Side-chain changes in a nanobody against a Rieske domain protein

The target, a Rieske domain-containing protein from the Terrabacteria group: MALQFACKVSDLDAGEATCVTLPDGDGKAIKVAVVRDSDGIFHAIGDTCSHGDVPLSEGDVEDGTIECWGHGAQFDLETGQPTLPATEPVPVYELTLDGDDVLVDVDASK

The starting binder, a 123-residue nanobody: EVQLVESGGGVVQPGGSLRLSCAASGFSISTYDLYWYRQAAGIERELIASINVHGRTNYVDSVKGRFTISRDNSENTMYLQMNSLRAEDTGLYYCAAERYRRRGLGGYDEEYWGQGTLVTVSS

Structure prediction before any mutation:
Amino acid sequence: MALQFACKVSDLDAGEATCVTLPDGDGKAIKVAVVRDSDGIFHAIGDTCSHGDVPLSEGDVEDGTIECWGHGAQFDLETGQPTLPATEPVPVYELTLDGDDVLVDVDASK
Amino acid sequence: EVQLVESGGGVVQPGGSLRLSCAASGFSISTYDLYWYRQAAGIERELIASINVHGRTNYVDSVKGRFTISRDNSENTMYLQMNSLRAEDTGLYYCAAERYRRRGLGGYDEEYWGQGTLVTVSS
Repeated sequence: MALQFACKVSDLDAGEATCVTLPDGDGKAIKVAVVRDSDGIFHAIGDTCSHGDVPLSEGDVEDGTIECWGHGAQFDLETGQPTLPATEPVPVYELTLDGDDVLVDVDASK
Repeated sequence: EVQLVESGGGVVQPGGSLRLSCAASGFSISTYDLYWYRQAAGIERELIASINVHGRTNYVDSVKGRFTISRDNSENTMYLQMNSLRAEDTGLYYCAAERYRRRGLGGYDEEYWGQGTLVTVSS
């Protein structure tokens, strides 16, 4: 699957996140958390916290992580690796900026 | 009461066209991302097309070039123009609307679904 439009760069300020639903190559609906970190860098990760099925896009963006509001697990935005109580990483998707467009490939996880 | 109501389904021959409508009531679609899903018997529901608040669209490969999603915010309605229909397009078609609040201002996820309209493509 190729890169798909997720949102505009201008939709998010630093420290903000949103959720977008994109189809994968099989037509499965993938909820993607698009996160602009405190340095203004964009990341795309799976929106479902691996510990409690809580939307990560509703969490707090802190120093290259996003913190799940359910039980406070933090997920590294570059690697998807968690802190306790979560033990399973979330997918990190390929993300590209093209002008004001944020593009995501949900079939190309890191 | 919030509702999404699909219409325009029916029986059509292969190669034919249909236009589906998804009319919203009880809320304005203007701030929502909009979606068409379909589900054939015995198959998981498939997200086939989306159109966001900015009018940007995504399609799965199986419908790209044949289907066109559009929105008319003034009529509070979304459409799916389906051309060059094939037998594998047969299924129940659902519309959905989703709005997500940006984090940092309090997150909230809103999701609404229609009941579905049946499309049958048969020779």

The site is made largely of strands and loops, with several acidic residues along it. The nanobody's framework rests on target L22, P23, G27 and A29. CDR2 covers target Q4, F5 and K8 and reaches D11 and D101, while CDR1 and CDR3 meet at target T21, with CDR3 continuing to C19 and E16. Numbering is sequential along each chain, with no antibody scheme applied.

Every structure and binding outcome here is a computer prediction, and none has been measured. Each step changes the parent, meaning the best design so far, and its changes are dropped unless the variant becomes the new parent.

1. Affinity for the target after R56F/E98G/G107P is predicted to be sharply reduced. In the parent, binder R56 lies against target F5 and forms a salt bridge with target D101, while binder E98 hydrogen bonds to target T21. Phenylalanine and glycine cannot supply those polar side-chain bonds, which may explain the drop, but the variant has no reliable bound structure to check.

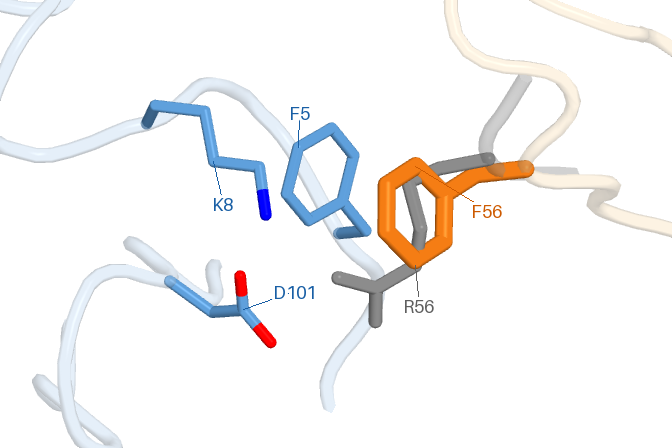
R56F beside target F5, K8 and D101, with the old side chain gray, the new one orange and the target's residues blue. The close-ups each come from a single predicted structure, whose polar contacts are dashed; a bond that most other predictions lack is treated as absent in the text.

2. What E98W/R102K does to predicted binding is weaken it greatly. A bulky tryptophan replaces the glutamate bonded to target T21, and lysine keeps the charge but alters the reach of the arginine paired with target E16. The variant cannot be placed with confidence, and either change could be responsible.

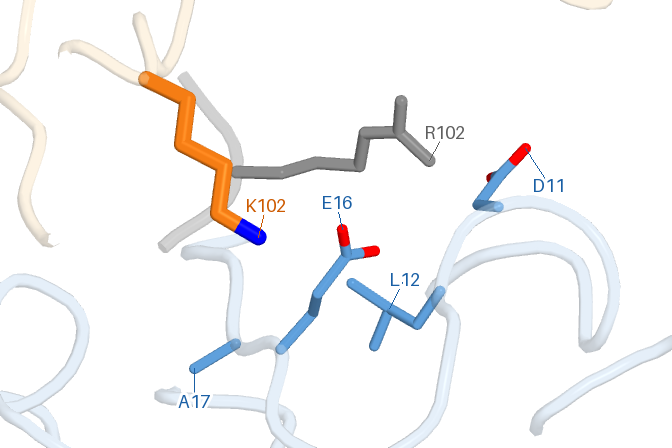
R102K laid onto the parent's pose, near target D11, L12, E16 and A17.

3. Binding-wise, the Y35H/R102E/R103V variant is predicted to be badly impaired. Binder Y35 rests on target T21, which the smaller histidine hardly reaches, and V103 loses the arginine's light contacts. The likeliest cost is at binder 102, where a salt bridge to target E16 gives way to two negative charges side by side.

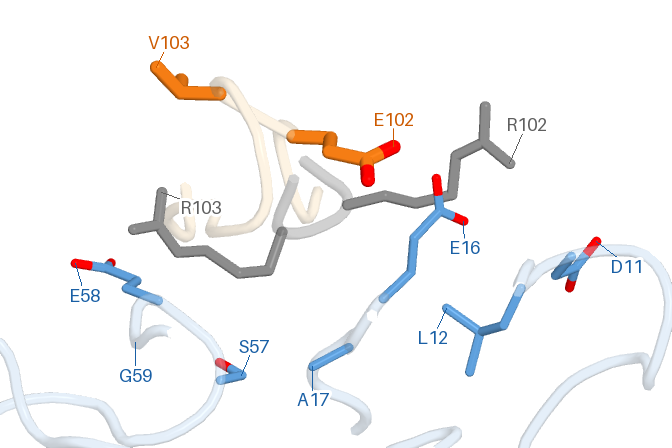
R102E and R103V with target residues including E16, A17 and G59.

4. Predicted affinity after Y100K is reduced. Lysine still lies against target C19, as the tyrosine does, but binder H54 loses its hydrogen bond to target D11. A flexible, charged chain may be a poor substitute for a ring here, even on an acidic target.

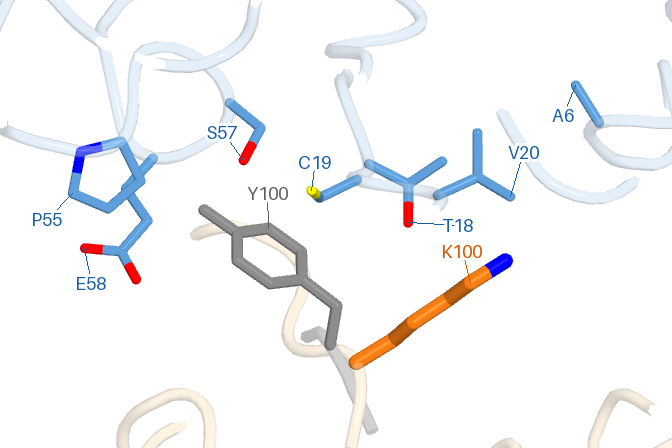
Y100K with target T18, C19, V20 and nearby residues.

5. H54K is expected to weaken binding severely. The parent's histidine sits against target K8 and hydrogen bonds to target D11. Lysine could in principle pair with that aspartate, but it would also bring a positive charge next to K8. Repulsion or a lost fit is plausible, though no dependable complex emerges to show which.

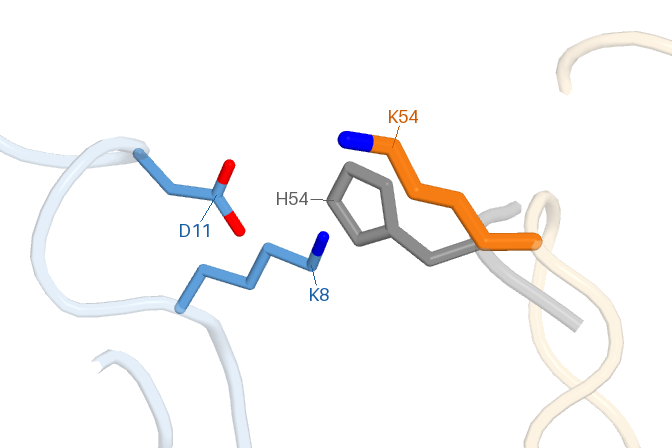
H54K beside target K8 and D11.

6. The R56G/N58T/Y100T variant is heavily impaired in predicted binding. Its placement is uncertain, but the parent shows what is at stake: binder R56 bridges to target D101, binder N58 hydrogen bonds to the backbone of target F5, and binder Y100 covers target C19. Disturbing all three probably leaves both CDR2 and CDR3 short of support.

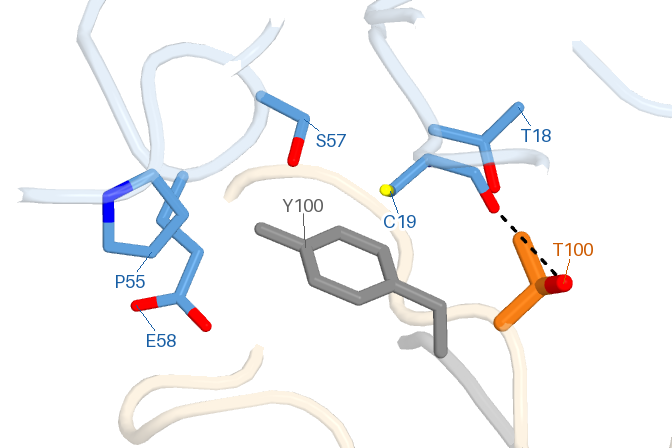
Y100T near target T18, C19, P55, S57 and E58.

7. Affinity after N52D/E98Y/D109Y is computed to be lower. New contacts do form: binder Y98 and Y100 hydrogen bond to the target backbone at C19 and S57 respectively, and binder Y109 leans on target P55. However, binder 52 leaves target F5, and binder 98 gives up its bond to target T21. The gains apparently fail to cover the losses.

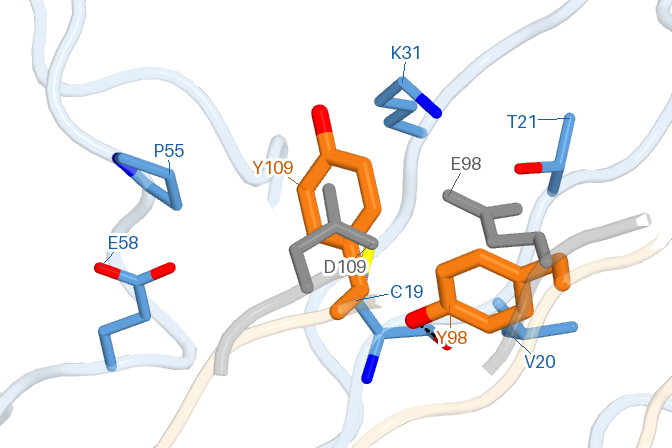
D109Y and E98Y with target residues including C19, T21, K31 and P55.

8. What Y100L/R103S does to modelled binding is weaken it. Binder S103 settles against target A17 and hydrogen bonds to its backbone, while the backbone of binder R101 bonds to target T18. The leucine, though, only grazes T18 and loses the tyrosine's packing on target C19. As in step 4, removing the ring may be the cost.

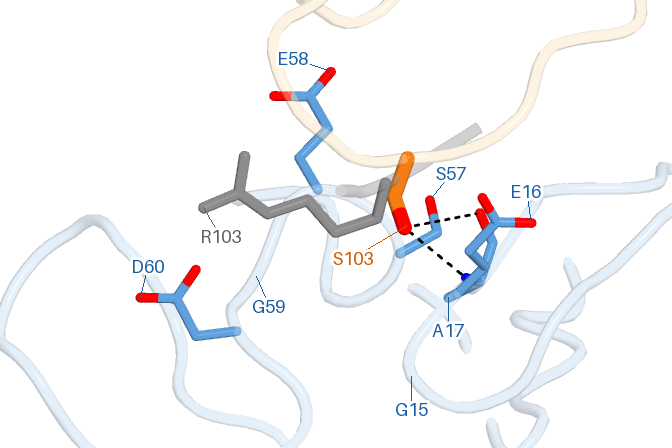
R103S near target G15 to A17 and S57 to D60.

9. Binding-wise, the Y100F variant is predicted to be improved, and it becomes the parent. Only a hydroxyl is removed, yet the ring now touches target T18, S57 and E58 as well as C19. Binder R102 also gains a hydrogen bond to the backbone of target A17. Without a polar tip to accommodate, the ring can probably sit more snugly.

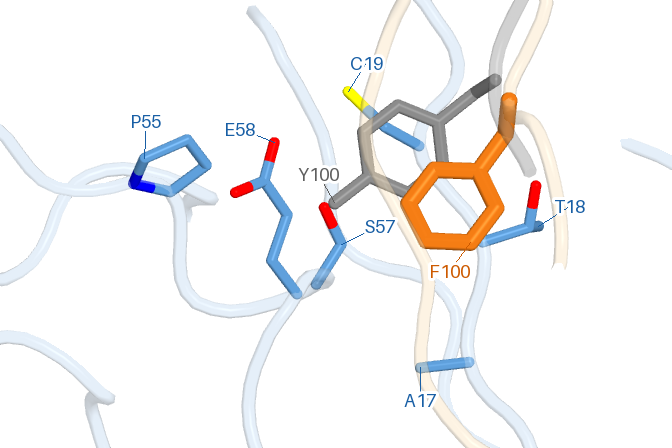
Y100F with target residues including T18, C19, S57 and E58.

10. Predicted affinity for the target after R102E/G104K/G107M is reduced. Binder K104 takes over the salt bridge to target E16, but E102 loses all the arginine's steady contacts and M107 finds none. Elsewhere, binder H54 loses its hold on target F5 and D11, and binder D109 ends up near the like-charged target E58. Moving the salt bridge to another residue does not seem enough to preserve the interface.

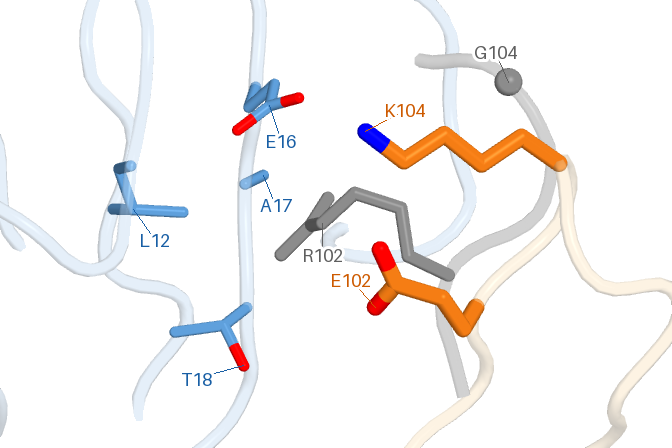
R102E and G104K beside target L12, E16, A17 and T18.

11. R56W/E111W is predicted to weaken binding by a wide margin. Each change removes a salt bridge, one from binder R56 to target D101 and the other from binder E111 to target K31. No convincing bound arrangement is found, and large rings are presumably a poor exchange for these charge pairs.

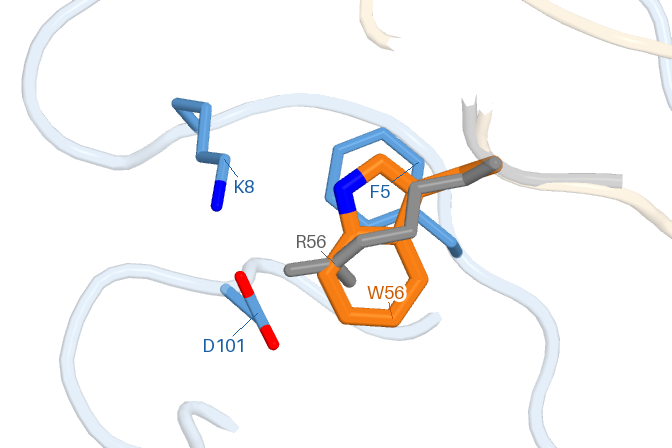
R56W beside target F5, K8 and D101.

12. The D33N/N52F variant is improved in computed binding and becomes the parent. Binder F52 lies on target F5, as the asparagine did, and binder N33 now brushes target V20. The whole nanobody shifts: its F100 leaves target S57 and E58 for D11, its R101 backbone bonds to target T18, and its R102 loses the salt bridge to target E16. The gain could reflect ring-on-ring contact, one less negative charge facing an acidic target, or the new seating.

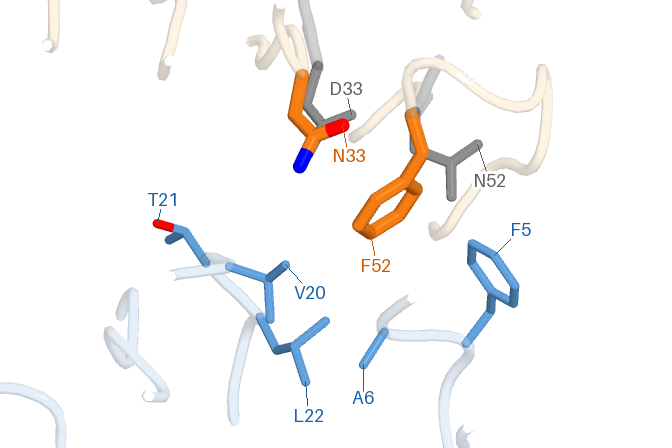
N52F and D33N near target F5, A6, V20, T21 and L22.

13. Affinity after F52N/R56E/G106P is predicted to be improved, making this the new parent. Binder 56 stays on target F5 but swaps partners: arginine pairs with target D101 and sits near the like-charged K8, whereas glutamate pairs with K8 and sits near D101. The restored binder N52 only skims the target, P106 makes no steady contact, and binder N58 gains packing on target F5. Pairing with K8 is an appealing explanation, although proline might also help by stiffening CDR3.

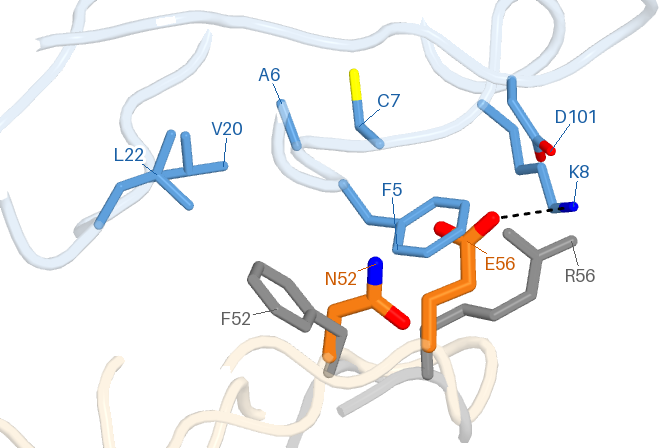
R56E and F52N with target residues including F5, K8 and D101.

14. What E56G does to predicted binding is weaken it drastically. Glycine loses the salt bridge to target K8 and nearly all contact with target F5, and binder F100 comes off target C7. New contacts from binder L47, N52 and R102 do not compensate. This lone change shows that the glutamate matters, though glycine's added flexibility may contribute to the loss.

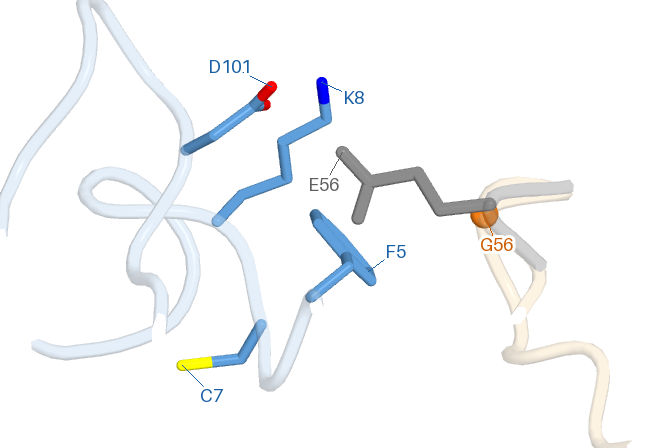
E56G beside target F5, C7, K8 and D101.

15. Binding-wise, the N58G/F100W/D109Y variant is expected to be severely impaired. In the parent, F100 fits among target C7, D11, T18 and V20, where tryptophan may be too large. Glycine also strips away the binder N58 side chain that holds target Q4 and F5. With no trustworthy structure for the variant, both explanations remain guesses.

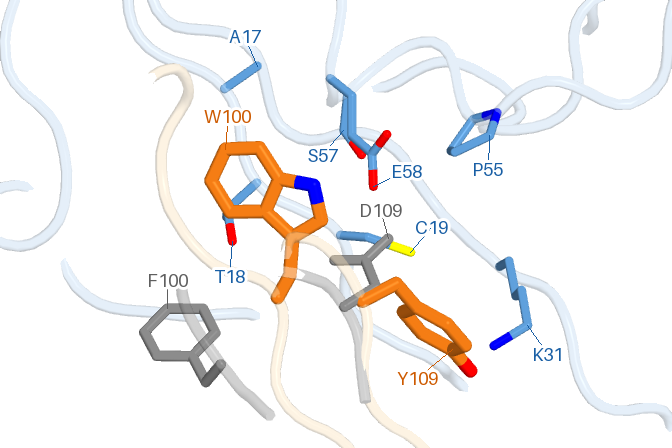
F100W and D109Y laid onto the parent's pose, with target residues including T18, C19, K31 and E58.

16. Modelled affinity after F100I/R101L is reduced. Isoleucine makes only glancing contact with target T18 and C19 in place of the ring's broad packing, and leucine loses binder R101's hydrogen bonds to target T18 and S57. Binder E111 regains a salt bridge to target K31 that was lost in step 13. Even with that help, merely hydrophobic side chains seem insufficient here.

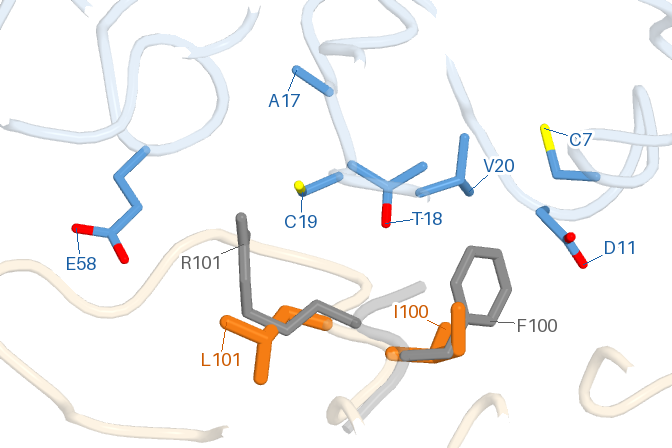
R101L and F100I with target residues including C7, D11, T18 and V20.

17. N58D/R102Y/R103S is computed to weaken binding greatly. In this parent, R102 forms a salt bridge with target D11 and R103 with target D13. Both charges disappear, and aspartate at binder 58 lacks the amide that can donate a hydrogen bond to the target backbone. These are likely costs, but the variant's position on the target is unresolved.

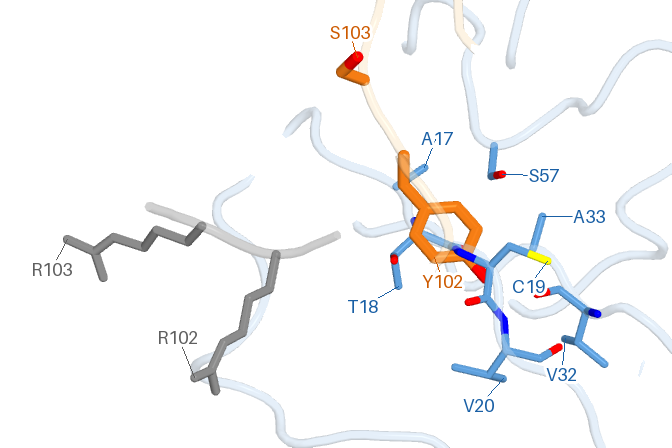
R103S and R102Y laid onto the parent's pose, with target residues including A17, T18, C19 and S57.

18. The E56W/R101L variant is strongly impaired in predicted binding. Tryptophan still covers target F5 but cannot form the salt bridge to target K8, and binder N58 loses its packing on F5. Leucine again forfeits the bonds to target T18 and S57. Alongside step 14, this suggests that binder 56 needs charge as well as contact, although R101L may share the blame.

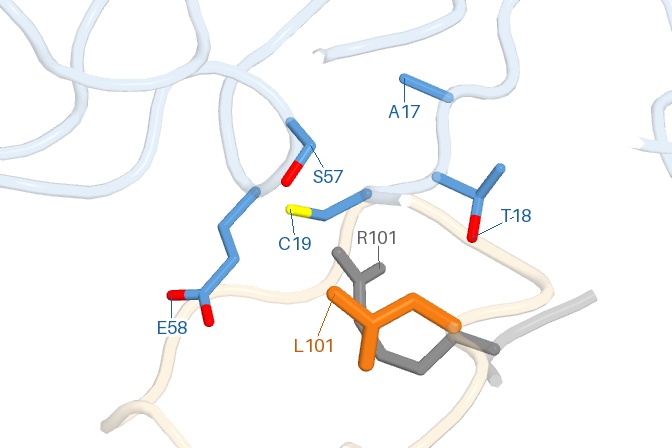
R101L near target A17, T18, C19, S57 and E58.

19. Affinity for the target after N33D/E56R/R101K is predicted to be much reduced. Binder K101 keeps the backbone bond to target T18 and trades a hydrogen bond with target S57 for a salt bridge with E58. Meanwhile, binder D33 loses touch with the target, R56 again faces target K8 while pairing with D101, and F100 leaves target C7. The two reversions may be undoing earlier gains, but their effects cannot be separated from the lysine's.

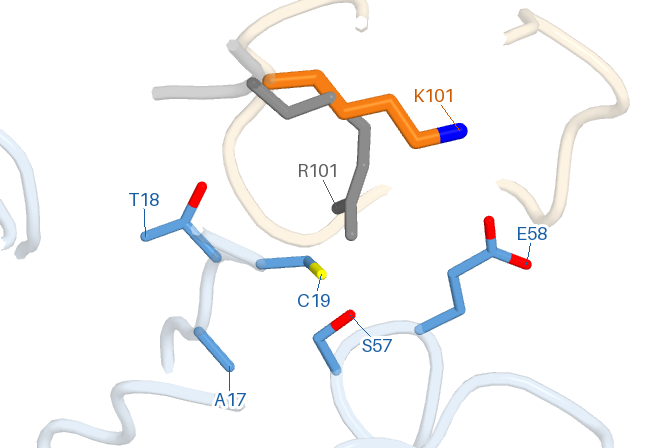
R101K near target A17, T18, C19, S57 and E58.

The best design is the one from step 13. It carries D33N/R56E/Y100F/G106P, has a confidently modelled interface, and is predicted to bind far better than the starting nanobody.

Its sequence: EVQLVESGGGVVQPGGSLRLSCAASGFSISTYNLYWYRQAAGIERELIASINVHGETNYVDSVKGRFTISRDNSENTMYLQMNSLRAEDTGLYYCAAERFRRRGLPGYDEEYWGQGTLVTVSS

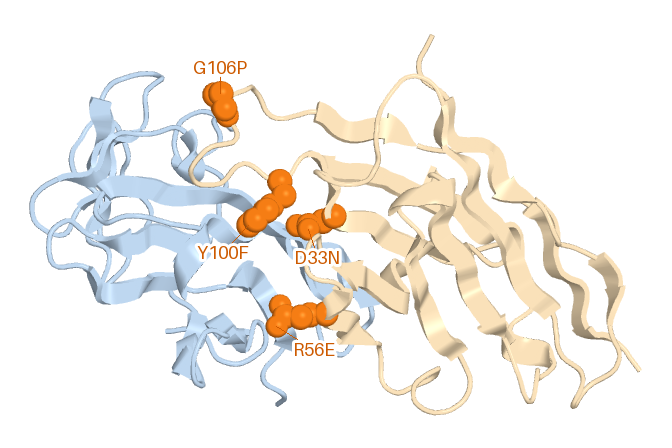
The final complex, with the target pale blue, the binder pale orange and the side chains that differ from the start as orange spheres.

The predictions favor a binder anchored by both CDR2 and CDR3. The clearest evidence, from single changes, supports phenylalanine at binder 100 against target C7, D11, T18 and V20, histidine at binder 54 against target K8 and D11, and glutamate at binder 56, lying on target F5 and pairing with K8.

Combined changes lend weaker support to binder N58 at the target F5 backbone, binder Y35 and E98 at target T21, and arginines at binder 101 to 103, which engage target T18, S57, D11 and D13. Binder N33 and P106 arrive only with other changes, so their own value is unknown. The framework contacts from Y37, E46, L47 and V60 are present in both the first and final designs but are never varied.

The predictions argue against lysine at binder 54, glycine at 56 and lysine at 100. More tentatively, they disfavor aromatic rings at 56, other non-aromatic residues or tryptophan at 100, and a negative charge at 102. Extra contacts alone are a poor guide, since several variants gain hydrogen bonds or salt bridges and still fare worse when existing contacts are disturbed.